Exposed leucine, isoleucine and phenylalanine side chains sit close to lysines and acidic residues at this site on the Clostridium antitoxin HipB. An antibody binding here has to cover the greasy patches while leaving the charges a partner or a way out to water.

The target: MLALKIARVKKELTQEGLSKISGVNRVTISNIERGKQSILDTPAGTLLKIAKALDTDITTLFFSEE

The starting antibody Fv: VH: QVQLQESGPGLVKPSETLSLTCTVSGGSISSNNFLWGWIRQPPGKGLEWIGSIIHGGITYYNPSLKSRVTISVDTSKNQFSLKMNSMTAADTAVYYCARGTLLVSESGDIILSLYLDYWGQGTLVTVSS VL: QSALTQPPSVSGAPGQRVAISCTGSSASIGTRNAVHWYQQLPRTAPKLLIYGNSNRPSGVPDRFSGSQSGTSASLVITGLQPEDEADYFCQSLDSSNVTAVFGTGTKVTVL

Backbone model:
């Protein structure tokens, strides 16, 4: 998922850096960014932790306008 | 099956702080699938969301109440709590705790939804001198 | 944040059909917001009646149904029973603050 990578890089965070701030396992972050894990198969609380760490809302980050 | 029970004082003096605790049984508060919320209902009136907490301590508050509200969790006791500062007569209400299921689904677009599938019985809090 | 708008009351005789509207804006009811419904019997806590616009939890009779279109949702009760006399609330999510937004509530009276 390109939008997650863009948001992370804009905050100047590595995947490990985002993992530490969000409390979400780095492998989970990597799998979502690479499209190996669907957001529909990810607990919503995990998505909320990532969005909170990136200072944005879950809809803007994961659920594009299309 | 999950059960929720509110506890705390039924009477609070004006300007003081309300402190309520919700005890969860039949399920774990430590889950990324659930959100733990507080709702209030003034006598004879509608429901108002106060706020919620998820596992890991992240909180979400009703913007109109945010300056007065703190929600916290104690995983060792399987409890979550509400503190509300500067209570007034307008805050007299039945206070409910509830478990929320936060669901990501797809129906044309991807939908985020929150619904409250278990509620406590409620506790009346009266603000009076 | 604005509550969702519901009629204050509706009524029907036993066996009749009643419908309760729930109206919001595109920010509160739309393509990214599901609507849920709660039944509150007198002096009790609310109970989940419909979730995700149209799904019934186990134990909810099939005479209760929900739907959503545009910025509105509807709860329909067919075969109205005396025990259906209660307050009904719709609810959506303001995803920007992860805040539940409740409807104003509708009292159903069984004549």
């Amino acid at each position: 998922m390109l939008a997650l990578k863009i948001a992370r890089v804009k905050k100047e965070l590595t995947q490990e850096g985002l993992s530490k701030i969000s409390g979400v396992n780095r492998v989970t972050i990597s799998n979502i960014e690479r499209g190996k894990q669907s957001i529909l198969d990810t607990p919503a609380g995990t998505l909320l932790k990532i969005a909170k760490a990136l200072d944005t809302d879950i809809t803007t980050l994961f659920f594009s306008e299309e | 099956q999950v059960q929720l029970q509110e506890s705390g004082p039924g009477l609070v003096k004006p300007s003081e702080t309300l402190s309520l605790t919700c005890t969860v049984s039949g399920g774990s508060i430590s889950s990324n699938n659930f959100l733990w919320g507080w709702i209030r209902q003034p006598p004879g009136k509608g429901l108002e969301w106060i706020g919620s907490i998820i596992h890991g301590g992240i909180t979400y508050y009703n913007p109109s109440l945010k300056s007065r509200v703190t929600i916290s969790v104690d995983t060792s006791k399987n409890q979550f709590s509400l503190k509300m500062n500067s209570m007034t007569a307008a805050d007299t209400a039945v206070y409910y705790c509830a478990r929320g299921t936060l669901l990501v689904s797809e129906s044309g677009d991807i939908i985020l939804s929150l619904y409250l599938d278990y509620w406590g019985q409620g506790t009346l809090v009266t603000v009076s001198s | 944040q604005s509550a969702l708008t519901q009629p204050p009351s509706v009524s029907g005789a036993p066996g009749q059909r009643v419908a309760i509207s729930c109206t919001g804006s595109s920010a509160s009811i739309g393509t990214r917001n599901a609507v849920h419904w709660y039944q509150q019997l007198p002096r009790t806590a609310p109970k989940l009646l419909i979730y995700g616009n149209s799904n019934r939890p186990s134990g909810v009779p099939d005479r209760f149904s929900g739907s959503q279109s545009g910025t509105s949702a509807s709860l329909v009760i067919t075969g109205l029973q005396p025990e259906d006399e209660a307050d009904y609330f719709c609810q959506s999510l303001d995803s920007s603050n992860v805040t539940a937004v409740f409807g104003t509530g509708t009292k159903v009276t069984v004549l």

Antibody residues are marked HC (heavy chain) or LC (light chain) and numbered sequentially along each chain; unmarked residues are the target's. All structures and binding changes here are computed, not measured. The starting design is the first lead.

## HC I54H

With HC I54H, predicted binding goes down. In the current lead, HC Ile54 in CDR-H2 rests against Leu48 and Lys49. Histidine is more polar and differently shaped, but the variant cannot be placed reliably on the target, so the cause stays open.

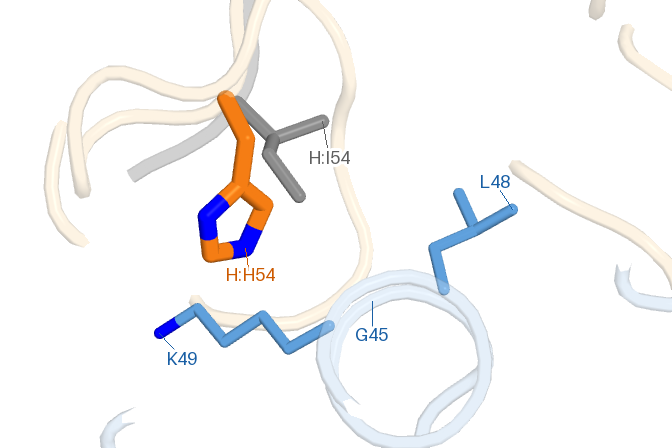
HC I54H laid onto the earlier pose near Gly45, Leu48 and Lys49, with the old side chain gray, the new one orange and target residues blue. Dashes in these pictures mark polar contacts in a single prediction; a bond that most other predictions lack is treated as absent in the text.

## HC D109R and I110V

For HC D109R with I110V, the predicted direction is flat, and the lead stays. In CDR-H3, HC Arg109 gives up the aspartate's faint touch on Glu66, while HC Val110 keeps Phe63 and adds Leu40. HC Glu106 leaves Leu40 and LC Ser95 loses its hydrogen bond to Thr59, so gains and losses may cancel.

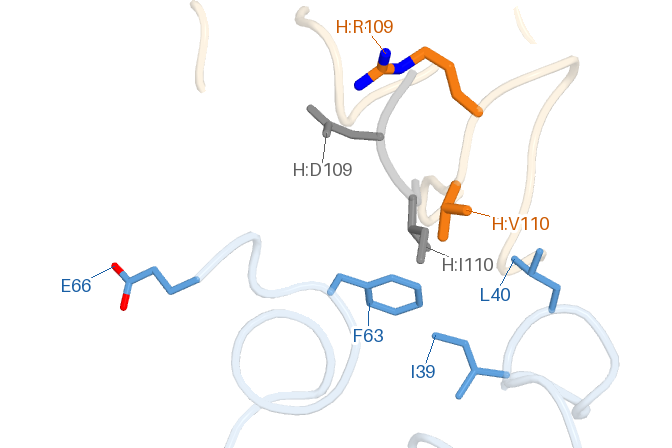
HC D109R and I110V near Ile39, Leu40, Phe63 and Glu66.

## HC N32D and N33W

When it comes to HC N32D with N33W, predicted binding gets better. In CDR-H1, HC Asp32 keeps the backbone hydrogen bond to Gly45, adds contact with Pro43 and a hydrogen bond to Thr46, and turns the hydrogen bond with Lys49 into a salt bridge. HC Trp33 lies against Thr42 and Pro43, where asparagine only grazed the proline. Charge pairing and broader coverage could both help, and this becomes the current lead.

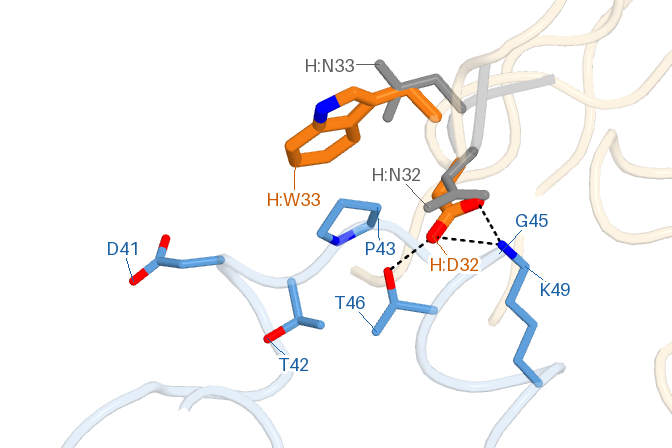
HC N32D and N33W near Thr42, Pro43, Gly45, Thr46 and Lys49.

## HC V104S

The HC V104S variant is expected to bind worse. HC Val104 in CDR-H3 nestles against Ala44 and Phe63, whereas serine only skims Leu40. New contacts elsewhere don't compensate, which suggests this spot needs a nonpolar side chain.

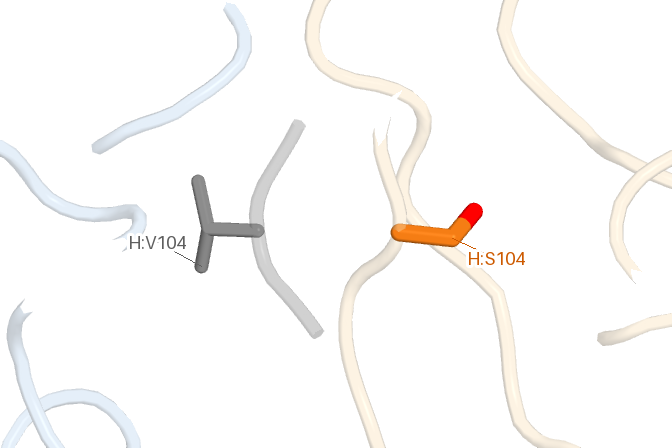
HC V104S, with the old binder laid onto the new pose and no target residue close enough to draw.

## HC I111F and LC S95R

The predicted verdict on HC I111F with LC S95R is an equivalent binder, so the lead holds. Before and after, HC position 111 just brushes Phe63, and LC position 95 just brushes Thr59. The added bulk finds no real purchase, and HC Val104 slips off Ala44.

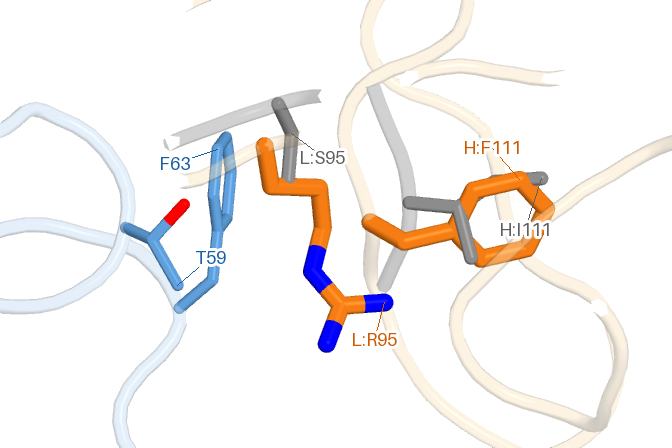
HC I111F and LC S95R near Thr59 and Phe63.

## HC I110F and LC S96Q

With HC I110F and LC S96Q, predicted binding goes up. HC Ile110 covers Ile39 and Phe63, and phenylalanine extends that to Leu40, although HC Val104 loses Ala44. LC position 96 has no consistent contact either way. A ring spanning the hydrophobic patch is a plausible explanation, but neither change is tested alone. Both enter the current lead.

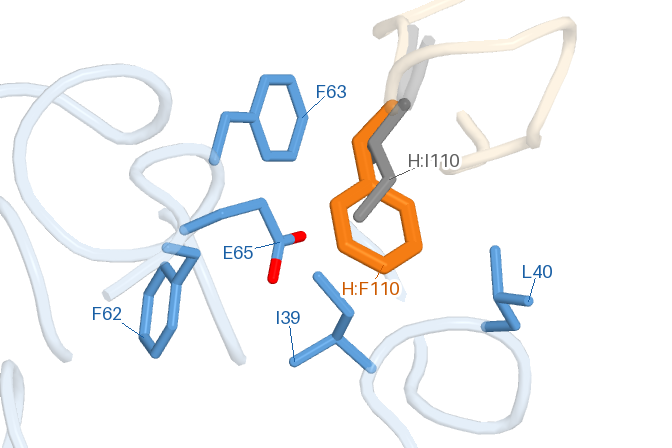
HC I110F near Ile39, Leu40 and Phe63.

## HC E106Y and L112W

For HC E106Y with L112W, the predicted direction is downward. Both CDR-H3 positions keep their partners: Leu40 for HC Tyr106, and Ile58 and Phe63 for HC Trp112, which even adds a hydrogen bond to Thr59. The contacts don't explain the drop.

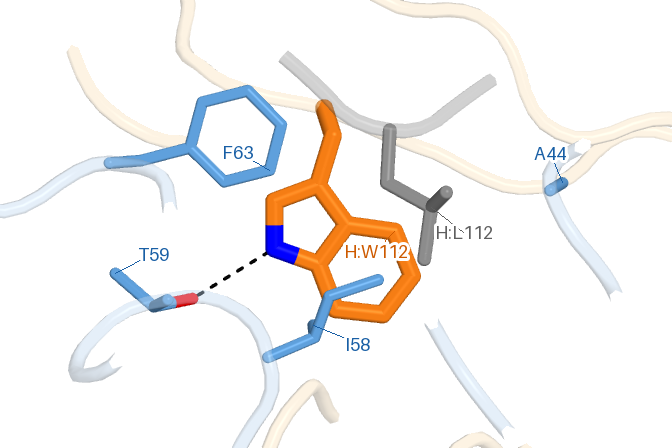
HC L112W near Ala44, Ile58, Thr59 and Phe63.

## HC G56R

As for HC G56R, predicted binding gets far worse, and no reliable pose emerges. HC Gly56 in CDR-H2 sits at the edge of Lys49. Arginine may bring like charges together, or the loop may depend on glycine's flexibility.

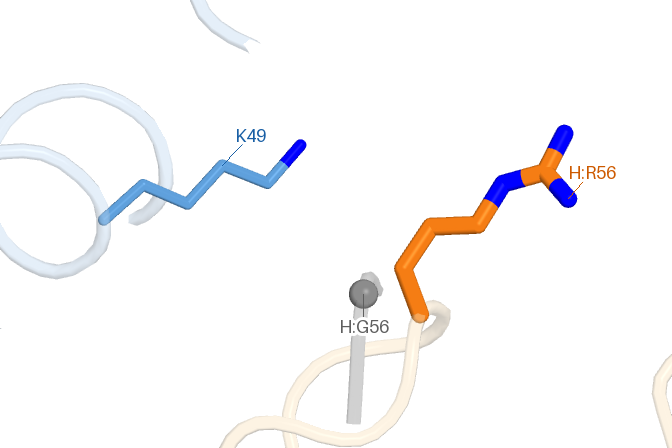
HC G56R near Lys49.

## HC W33M and L103D

The variant with HC W33M and L103D is expected to bind far worse, and its placement is uncertain. It removes the ring covering Thr42 and Pro43, and puts a charge where HC Leu103 grazes nonpolar Ala44. Either could be costly.

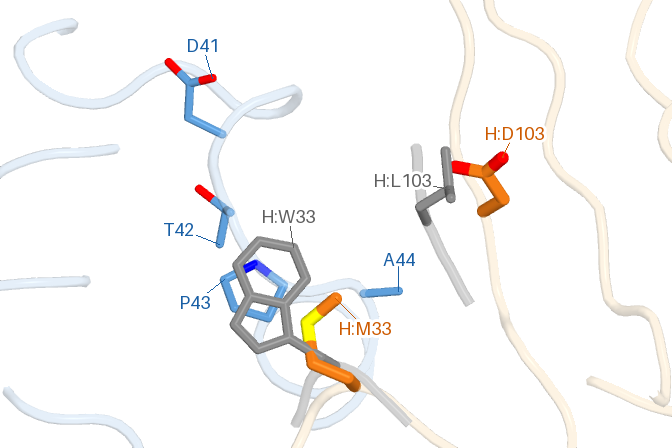
HC W33M and L103D near Thr42, Pro43 and Ala44.

## HC I58F and E106L

HC I58F with E106L gives an impaired binder in the prediction. HC Phe58 in CDR-H2 keeps Lys49 and Lys52 and adds Ser22. HC Leu106 keeps Leu40 and adds Phe63, which HC Ile111 also reaches. But HC Phe110 loses Ile39, Leu40 and Phe63, probably a poor trade.

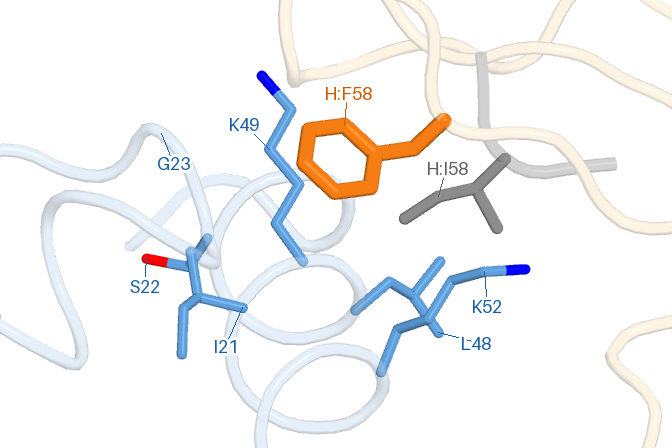
HC I58F near Ser22, Leu48, Lys49 and Lys52.

## HC D32E and S105G

With HC D32E and S105G, predicted binding falls steeply. HC Glu32 retains the salt bridge to Lys49 and the hydrogen bonds, but no longer packs against Gly45. HC position 105 skims Leu40 as before. HC Glu106 loses Leu40, and HC Phe110 loses Ile39 and Leu40. The longer acid may shift the fit, or glycine may loosen CDR-H3.

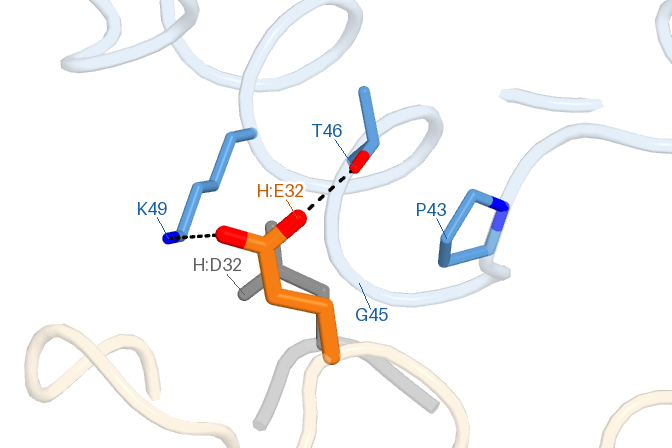
HC D32E near Pro43, Gly45, Thr46 and Lys49.

## HC Y60R and V104I

For HC Y60R with V104I, the predicted direction is sharply downward, with no dependable pose. In the current lead, HC Tyr60 leans on Leu48, and HC Val104 on Ile39 and Phe63. Arginine might be unwelcome near the target's lysines, or isoleucine might crowd a snug spot.

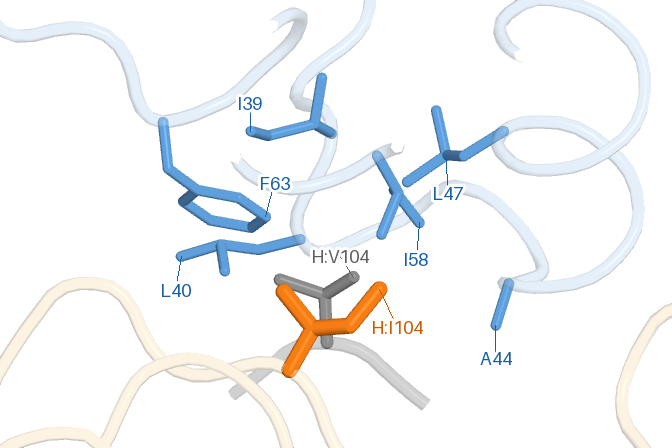
HC V104I near Ile39, Leu40, Ala44 and Phe63.

## HC D32Q and W33L

When it comes to HC D32Q with W33L, predicted binding gets far worse, and the antibody finds no convincing placement. Glutamine cannot form the salt bridge with Lys49, and leucine offers Thr42 and Pro43 less surface than tryptophan. Both losses may matter.

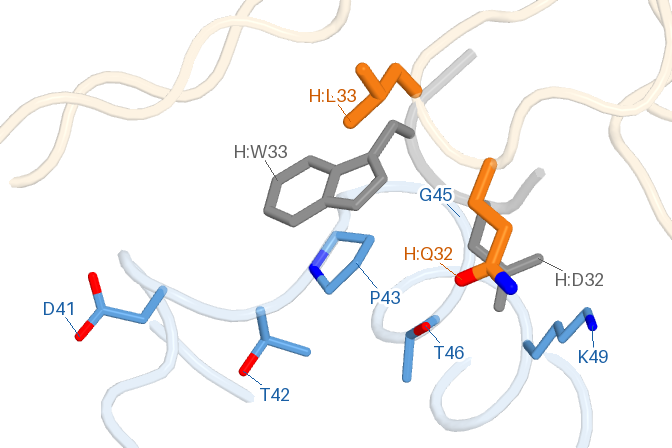
HC D32Q and W33L near Thr42, Pro43, Thr46 and Lys49.

## HC I58V and I111L

The variant with HC I58V and I111L is expected to bind worse. HC Val58 still meets Lys49 and Lys52, and HC Leu111 settles onto Phe63. Once again HC Phe110 loses all three hydrophobic partners, and small gains elsewhere apparently cannot replace them.

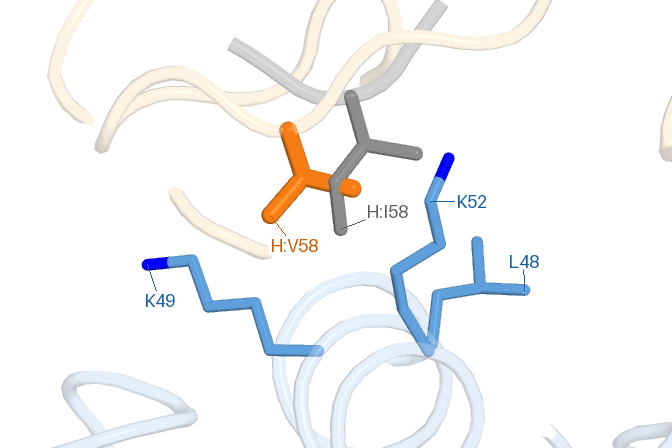
HC I58V near Leu48, Lys49 and Lys52.

## HC D32W and L103I

The predicted verdict on HC D32W with L103I is a badly impaired binder, with no trustworthy pose. HC L103I is a conservative swap at the fringe of Ala44. The likelier cause is tryptophan, which puts an uncharged bulky ring where HC Asp32 pairs with Thr46 and Lys49.

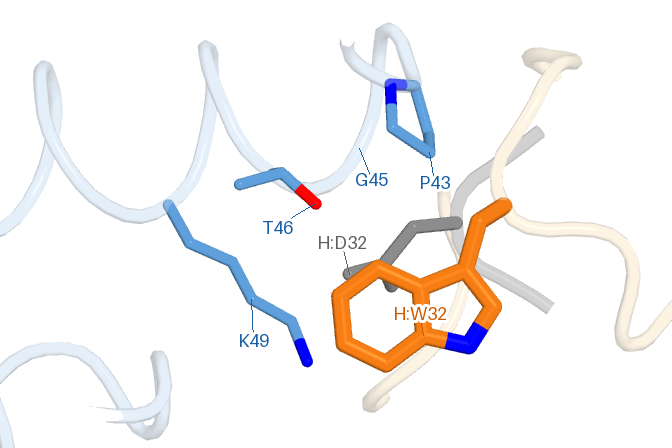
HC D32W near Pro43, Gly45, Thr46 and Lys49.

## HC Y60N and D109H

With HC Y60N and D109H, predicted binding goes up. HC Asn60 gives up most of the tyrosine's contact with Leu48, and HC His109 grazes Glu66, where aspartate had no regular partner. Glu66 now also packs against HC Phe110, hydrogen bonds to its backbone, and forms a salt bridge with LC Arg32. Removing an acid may let the target's acidic tail approach, though HC Asn60 could contribute too. This becomes the current lead.

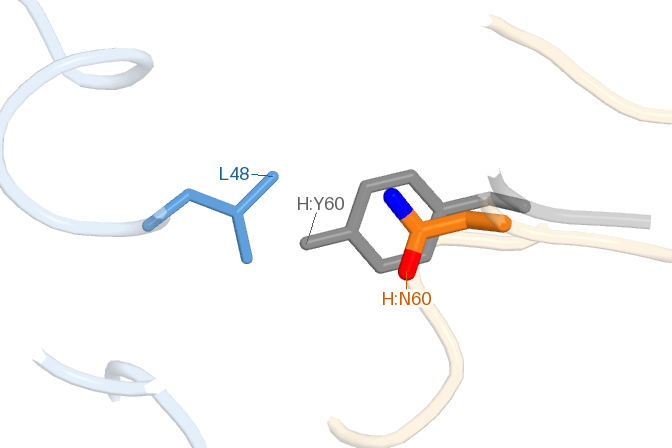
HC Y60N near Leu48.

## HC H109W

For HC H109W, the predicted direction is flat, and histidine stays. Tryptophan loses the faint touch on Glu66 at no evident cost, so histidine's own contact probably matters little.

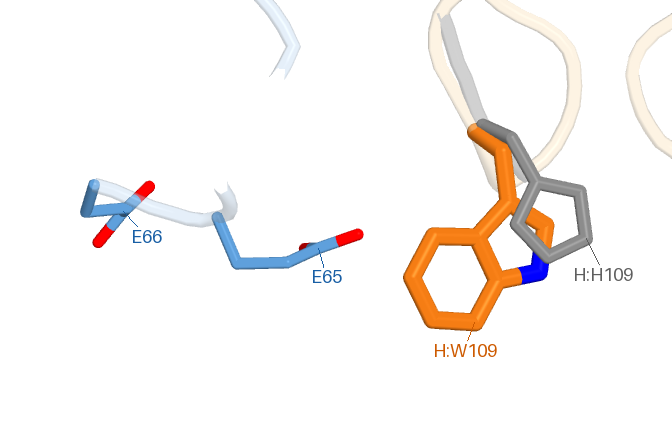
HC H109W near Glu65 and Glu66.

## HC I54H on the current lead

As for HC I54H in this background, predicted binding gets better, and the change is kept. Isoleucine packs against Gly45, Leu48 and Lys49, while histidine meets only Lys49. HC Asp32 packs less against that lysine but keeps its salt bridge. These contacts don't explain the gain. The same change hurt the starting design, so its effect seems to depend on the rest of the interface.

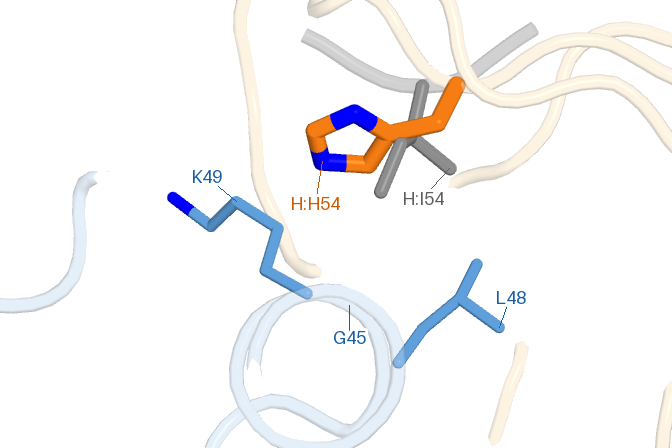
HC I54H near Gly45, Leu48 and Lys49.

That variant is the best overall, with a confidently modelled interface and far better predicted binding than the start. It carries HC N32D, N33W, I54H, Y60N, D109H and I110F, plus LC S96Q.

Its sequence: VH: QVQLQESGPGLVKPSETLSLTCTVSGGSISSDWFLWGWIRQPPGKGLEWIGSIHHGGITNYNPSLKSRVTISVDTSKNQFSLKMNSMTAADTAVYYCARGTLLVSESGHFILSLYLDYWGQGTLVTVSS VL: QSALTQPPSVSGAPGQRVAISCTGSSASIGTRNAVHWYQQLPRTAPKLLIYGNSNRPSGVPDRFSGSQSGTSASLVITGLQPEDEADYFCQSLDSQNVTAVFGTGTKVTVL

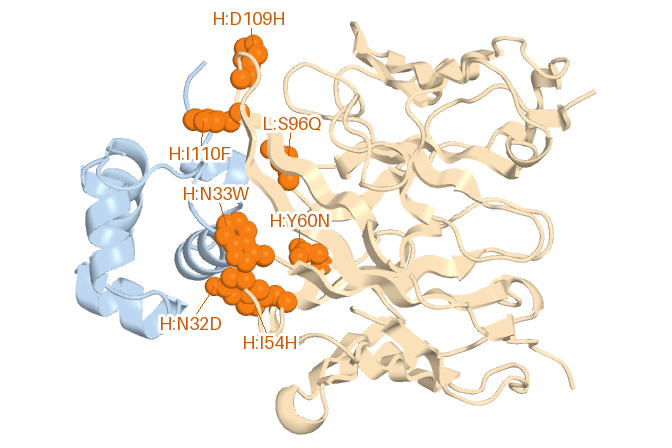
The final complex, with the target pale blue, the antibody pale orange and the changed side chains as orange spheres.

The predictions favor two anchors. In CDR-H1, a short acid at HC 32 pairs with Thr46 and Lys49, and a broad ring at HC 33 covers Thr42 and Pro43. Every variant that replaces either fares far worse, though always with a second change. In CDR-H3, HC Val104, Phe110 and Leu112 together give nonpolar cover to Ile39, Leu40, Ile58 and Phe63.

Around these anchors, the predictions favor keeping HC Ile58 against Leu48, Lys49 and Lys52, and they lean toward an uncharged residue at HC 109 beside Glu66. Histidine at HC 54 is favored only in the later background. They argue against arginine at HC 56, serine at HC 104, and new contacts that come at the price of pulling HC Phe110 off its patch.